# Substitutions in a minibinder against an SIS domain-containing protein

The target was a bacterial SIS domain-containing protein, with the sequence: MREQTQDLIDEKQLERIAQLIEGADRVYFFGTGSSGLVAREMKLRFMRLGVVCEALTDQDGFAWTTSIMDENCLVLGFSLSGTTPSILDSLLDAKEMGAKTVLFTSVPNKDSQTYTETVLVATHSQSSYIQRISAQLPMLFFIDLIYAYFLEINRESKEKIFNSYWENKKLNGYRRQKRVRKS

The starting design was a 70-residue helical minibinder: DEISPDELERLVQAVEDSFDALRRAYGPSSELDRLERFARMYAADAADGSPFAVFHYRELLASLERYLRQ

Modelled complex:
Amino acid sequence: MREQTQDLIDEKQLERIAQLIEGADRVYFFGTGSSGLVAREMKLRFMRLGVVCEALTDQDGFAWTTSIMDENCLVLGFSLSGTTPSILDSLLDAKEMGAKTVLFTSVPNKDSQTYTETVLVATHSQSSYIQRISAQLPMLFFIDLIYAYFLEINRESKEKIFNSYWENKKLNGYRRQKRVRKS
Amino acid sequence: DEISPDELERLVQAVEDSFDALRRAYGPSSELDRLERFARMYAADAADGSPFAVFHYRELLASLERYLRQ
């Protein structure tokens, strides 16, 4: 087997994460610093498909959100270093509350087998300096992939949400014009 | 409204060009290869008249363009 085949992504893992998002009542994206941009990007992508979700980007947000979690919640945390205490501690706290937990990291840690999933974000054999500047890019690729798998889960239902959005937007425009005329 | 065949062809070209540019800038990536396979599926669905596919294909292009600015 060639070494390049070993660099292939784990599609089954990405499909499982997409299924976790589909099955959760509430989804939370945790990220600090530049990983906060990743968390916000995921929120915007999934909320348009009817996912009840929120992006949290600081310790206070993590703590408040974790305190109200249960087994119907899913948390995705982003720590490329694998050593971001606020992310790692909050994922363990969420697990204690019964939530399913996903860690995105380039470096697995002692708790990696504890989470529902630990996604190993690909690292290139580039210098650490370059990869630190571009570390967001591999996570953004994974967001796009998970989103693509998610679109295909119960696709007819997602198309129905999309079509209802456009129908409702047209109706709201019409109703607003009628109200202006009546006044 | 509905995308014209000419507009769809321009959109497909822009997406393909963005994948090529990303590979030139950041090197080969199995994630990009897999994502491009999804992109081709969305393009086929868009050609069959799916507004859902057109919307998500445009969202993909916007993401690729943001990544090129990284």

The site on the target was largely helical. A nonpolar strip ran from L137, L140, F141 and F142 through L145, A148 and L151 to F162. It was interrupted by D144 and bordered by charged residues, including E11, E41, R45, R48, E152 and R155. The binder met this surface mainly with helices 2 and 3, while Y26 of its first helix reached one end of the strip.

All structures and binding outcomes here are computational predictions, with no affinity measurements behind them. Each variant was built on and compared with the working design, meaning the best design up to that point.

## The L151–F162 patch and the charged border

Y42→R/F52→V likely disfavored complex formation, and by a large margin. Binder Y42, in helix 2, had rested against target L151, whereas arginine only grazed D144 and A148. Binder F52, in helix 3, had spanned target L151, R155, K158, E159 and F162, and the smaller valine no longer reached R155 or K158. The binder also shifted on the target. Losing aromatic surface at this end was a plausible cause, although the two substitutions could not be separated.

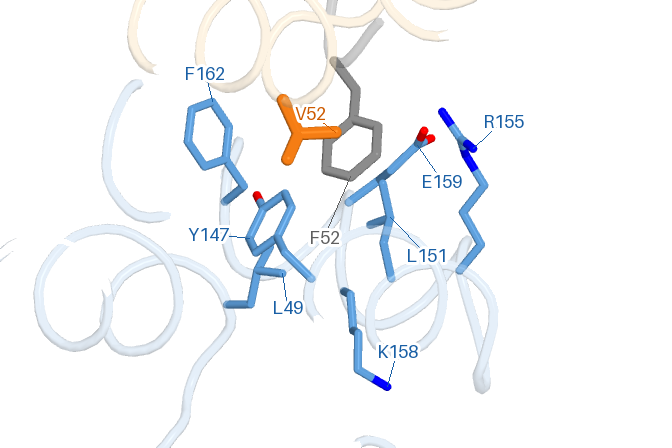
F52→V near target L151, R155, K158, E159 and F162, with the old side chain in gray, the new one in orange and target residues in blue. Dashes in these pictures mark polar contacts in a single prediction; the text goes by what most predictions agree on, which may be fewer bonds.

With E31→D/E59→V in place, predicted binding was far weaker than for the working design. At binder position 31, in helix 2, the shorter aspartate kept target I9, F141 and L145 but lost F142. Binder E59, in helix 3, had formed a salt bridge with target R48, and valine could only lie against R45. The salt bridge from binder R37 to target E11 also disappeared. The lost charge pairs may have contributed, as may a carboxylate held closer to the backbone in a nonpolar setting.

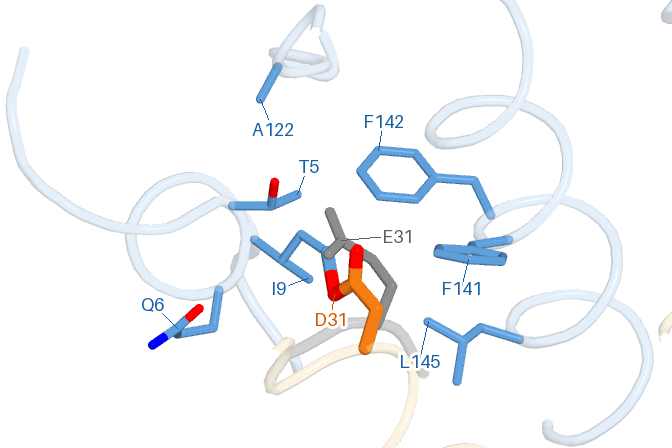
E31→D among target I9, F141, F142 and L145.

R34→E/D45→H made the binder much worse at binding in the model, and no reliable placement on the target was found. Both positions lay in helix 2. Binder R34 had touched target I9 and L145 while forming a salt bridge with E11, and binder D45 had paired with target R155. Glutamate would face a like charge at E11, and a mostly neutral histidine would be a poor partner for R155, so either substitution could have been damaging.

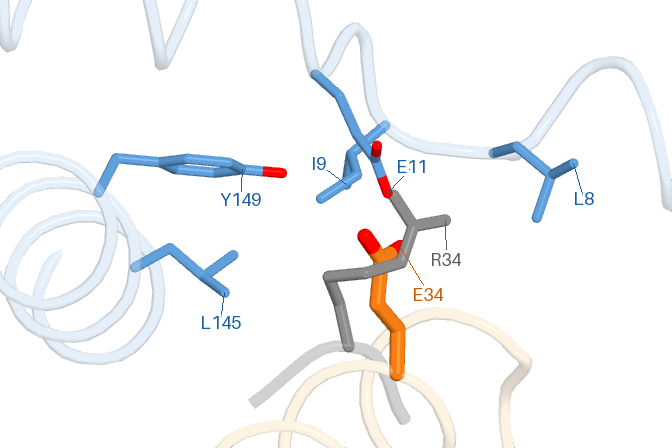
R34→E overlaid on the earlier design's pose, near target I9, E11, L145 and Y149.

Under H56→M, the computed affinity moved downward. Binder H56, in helix 3, had contacted target Y147 and L151 and formed a hydrogen bond with Y147. Methionine retained only L151. The result suggested that a ring able to hydrogen-bond suited this spot better than a flexible nonpolar chain.

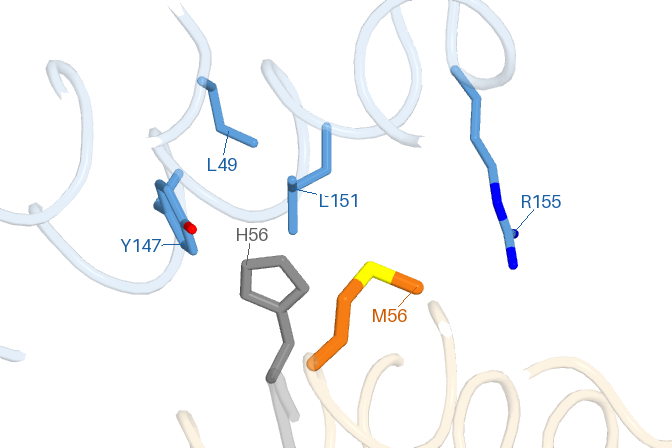
H56→M beside target Y147 and L151.

## The nonpolar strip and its edges

Incorporating Y26→R was predicted to reduce affinity sharply, and the model could not settle on a bound arrangement. Binder Y26, in helix 1, had lain against target L137. Arginine would bring a charge to that leucine and remove a broad ring, which probably explained why a position with so little contact proved so sensitive.

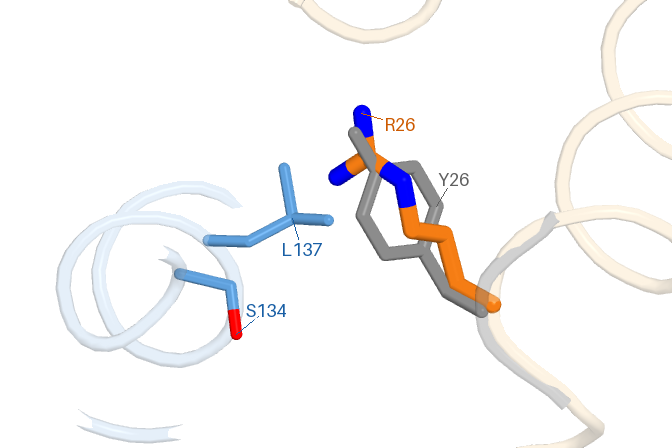
Y26→R overlaid on the earlier design's pose, near target S134 and L137.

Y42→W likely favored complex formation, and this variant became the working design. Where binder Y42 had reached only target L151, tryptophan covered both A148 and L151 and formed a hydrogen bond with E152. An indole offers a larger nonpolar face together with an NH donor, which appeared to suit a hydrophobic patch next to a carboxylate. The gain came despite some loosening of contacts with target D7 and I9.

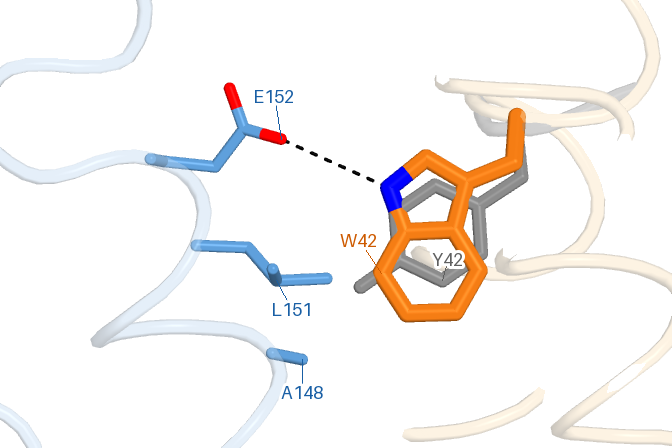
Y42→W against target A148, L151 and E152.

With L22→I/F38→A in place, modelled binding was much weaker than for the working design, and no dependable pose emerged. Binder L22, in helix 1, had only brushed target L137. Binder F38, in the middle of helix 2, had covered target L145, A148 and Y149, a surface that alanine would leave largely bare. That loss was the more obvious explanation, but an effect of the β-branched isoleucine on helix 1 could not be excluded.

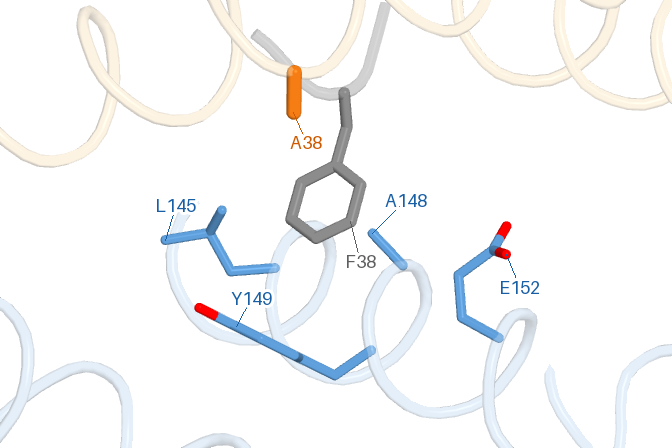
F38→A overlaid on the earlier design's pose, near target L145, A148 and Y149.

L22→P was predicted to make the binder hold the target less well. The leucine had scarcely reached target L137, and proline had no consistent contact. The binder nevertheless moved, and its E31 lost target F141, F142 and L145. Proline lacks the backbone NH needed for helical hydrogen bonding, so the effect probably arose through distortion of helix 1.

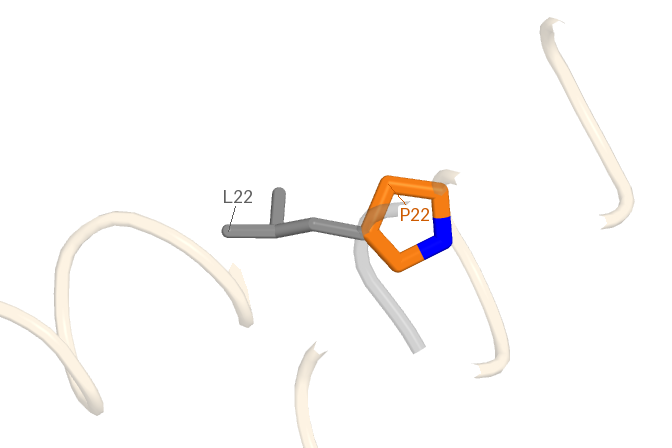
L22→P with the old binder overlaid on the new pose, and no target residue close enough to be drawn.

Under Y26→L/D45→E, the predicted affinity hardly moved, and the working design was retained. In that design, binder Y26 lay against target H124, P138 and F141. Leucine kept H124 and F141 and exchanged P138 for I133 and L137. Binder E45 preserved the salt bridge with target R155, although binder M41 and W42 lost their contacts with target E152. Nonpolar character at position 26 and negative charge at position 45 seemed to matter more than the exact side chains.

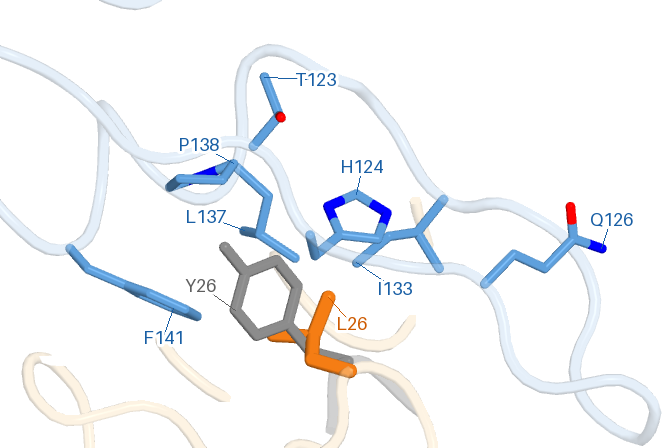
Y26→L among target H124, I133, L137, P138 and F141.

Incorporating D45→W/F52→M was expected to lower affinity greatly, and the complex could not be modelled with confidence. Tryptophan removed the binder's charged partner for target R155 and added bulk. Methionine replaced the binder ring that had stretched from target L151 to F162. Both substitutions altered residues that contacted R155, and their separate contributions remained unknown.

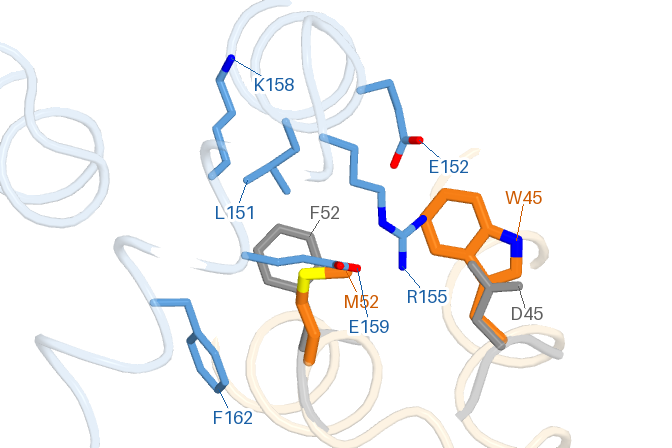
D45→W/F52→M overlaid on the earlier design's pose, near target L151, R155, K158, E159 and F162.

L32→W likely disfavored complex formation. At this position in helix 2 of the binder, both leucine and tryptophan contacted target F141, so the larger ring found no new partner. Binder F38 meanwhile lost target L145. The extra bulk may have disturbed the seating of helix 2, although contacts gained by binder Y26 and Y67 made the picture mixed.

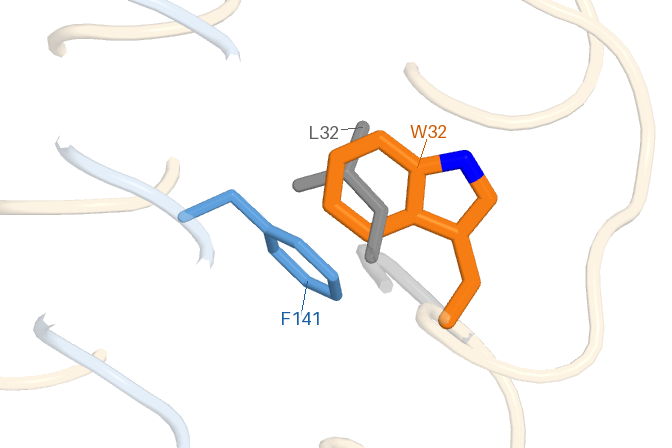
L32→W next to target F141.

## Helix 3 and the start of helix 2

With Y57→L/S63→R in place, predicted binding was stronger than for the working design, and both helix 3 substitutions were carried forward. Binder position 57 had no persistent target contact with either side chain. Binder S63 had formed a hydrogen bond with target R45, whereas arginine lay along R45 and reached D144 to form a salt bridge. This pairing plausibly outweighed the closeness of two positive charges, though an indirect contribution from L57 remained possible.

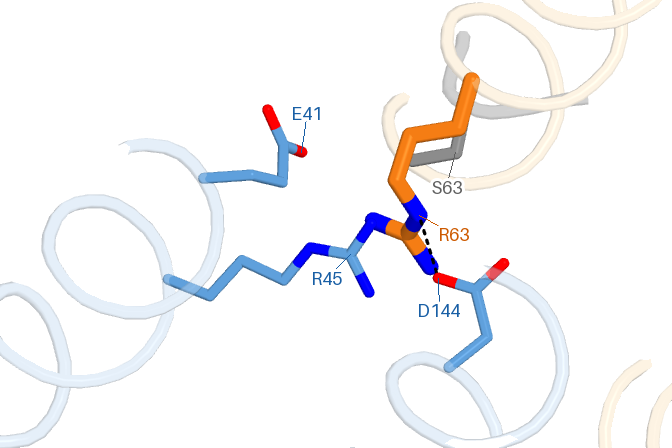
S63→R near target E41, R45 and D144.

A25→I/S30→G made no appreciable difference to modelled binding and was not adopted. Binder A25, in helix 1, had been marginally in touch with target I130 and I133, and isoleucine made no lasting contact. Binder S30, at the start of helix 2, had rested on target I9. Glycine largely gave up that contact, but binder E31 picked it up, which may have compensated.

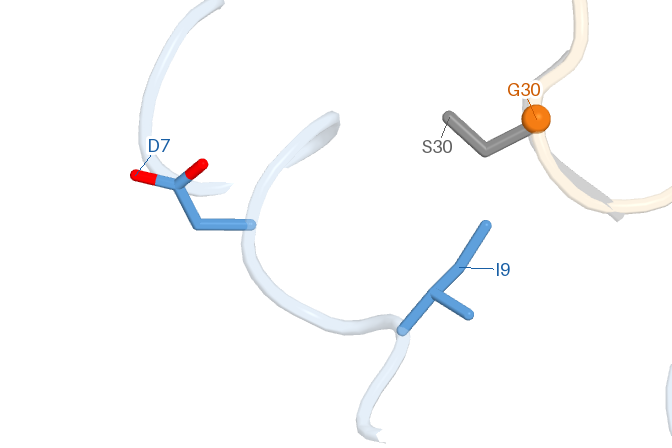
S30→G near target D7 and I9.

Under F52→W, the computed affinity stayed about level, so phenylalanine was kept. Binder W52 retained target R155, E159 and F162 and exchanged K158 for L151, while binder H56 lost its packing against target Y147. The patch evidently accommodated either aromatic residue, with no net benefit from the larger ring.

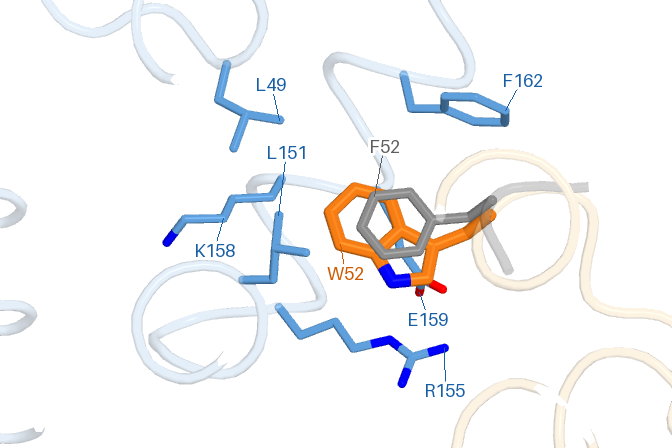
F52→W against target L151, R155, E159 and F162.

Incorporating E31→A/Q70→F was predicted to boost affinity, and the variant became the working design. Binder E31 had lain against target F141, F142 and L145 without a salt bridge. Alanine touched only F142 but removed a charge from these nonpolar surroundings. At the binder's C-terminus, Q70 had merely skimmed target R132, I133 and S134, whereas phenylalanine settled against L37, S134, L137 and L140. Binder Y26 also gained contact with target H124, and binder S30 formed a backbone hydrogen bond with target D7. Both substitutions were chemically reasonable sources of the gain, and neither was examined alone.

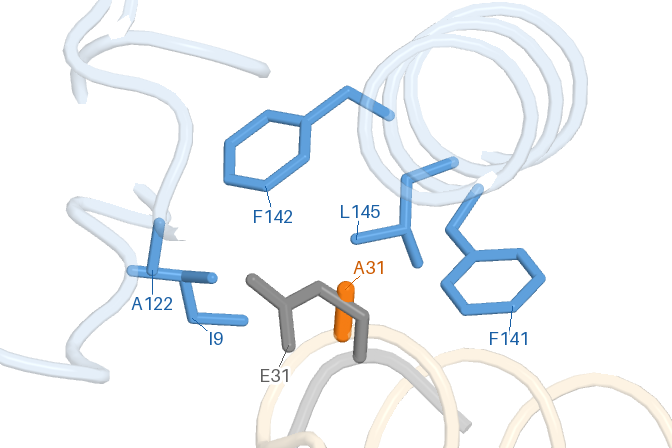
E31→A near target I9, F141, F142 and L145.

## The E11 border and the F162 end

R37→K likely left complex formation essentially unaffected, and arginine was retained. Binder R37, in helix 2, had formed a salt bridge with target E11, while lysine made no stable contact. This particular bridge therefore appeared dispensable, perhaps because binder R34 also paired with E11.

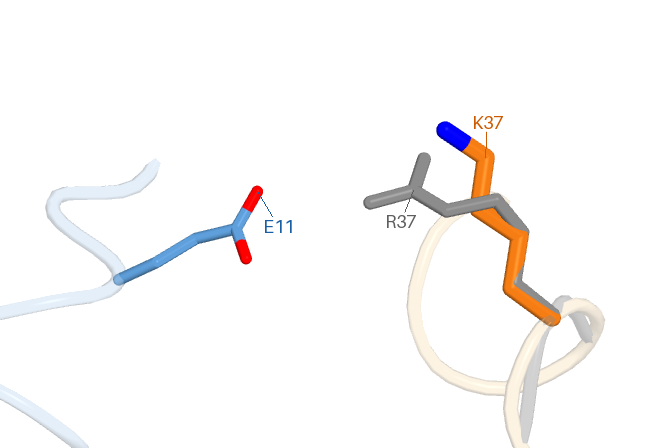
R37→K near target E11.

With S30→P/F52→K in place, predicted binding was far weaker than for the working design. Binder S30 had been hydrogen-bonded to target D7. Proline, which has neither a hydroxyl nor a backbone NH, lost those bonds and only grazed target E11. Binder K52 kept target F162 and reached W166 and N163, forming a hydrogen bond with the latter, but abandoned L151, R155, K158 and E159. Binder R34 also lost target I9 and Y149. Both ends of the interface were disturbed, so the loss could not be assigned to one substitution.

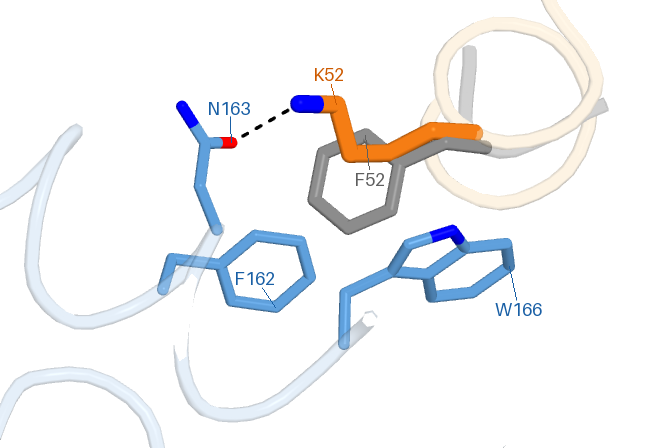
F52→K with the old binder overlaid on the new pose, near target F162, N163 and W166.

## The assembled interface

The best design carried E31→A/Y42→W/Y57→L/S63→R/Q70→F. It had a confidently modelled interface and was predicted to bind far better than the starting design. Its sequence was: DEISPDELERLVQAVEDSFDALRRAYGPSSALDRLERFARMWAADAADGSPFAVFHLRELLARLERYLRF

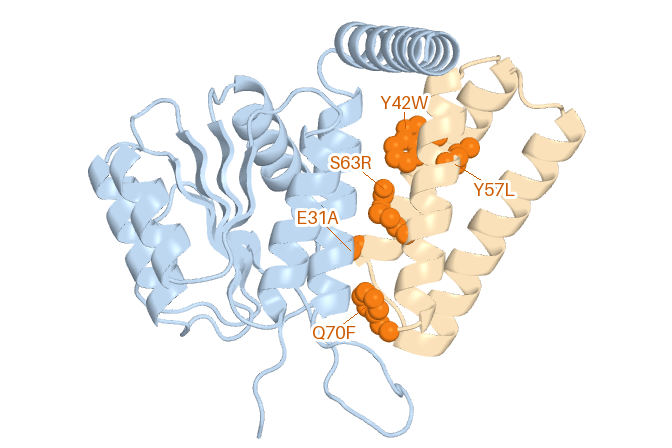
The whole final complex, with the target in pale blue, the binder in pale orange and side chains that differ from the start as orange spheres.

## What the predictions favored at this site

The predictions favored nonpolar coverage along the length of the target's strip. Binder Y26, L32, Y67 and F70 covered the end around target L137–F141, binder F38 and W42 the middle, and binder F52 and F55 the end around target F162. Tryptophan was preferred to tyrosine at binder position 42, where it could also hydrogen-bond to target E152. Position 26 accepted tyrosine or leucine, position 52 phenylalanine or tryptophan, and position 56 did better with histidine than methionine. A small residue at 31 and an aromatic one at 70 were supported only as a pair.

Around the strip, the predictions favored complementary charges: binder R34 for target E11, an acidic binder residue 45 for target R155, binder E59 for target R48 and binder R63 for target D144. The evidence for each came from paired substitutions, and the additional bridge from binder R37 seemed optional.

The clearest things to avoid were arginine at binder position 26, proline at 22 and tryptophan at 32. Variants that removed the ring at 38 or 52, removed the acid at 45 or 59, reversed the charge at 34 or put proline at 30 were also predicted to bind much worse, although each carried a second substitution.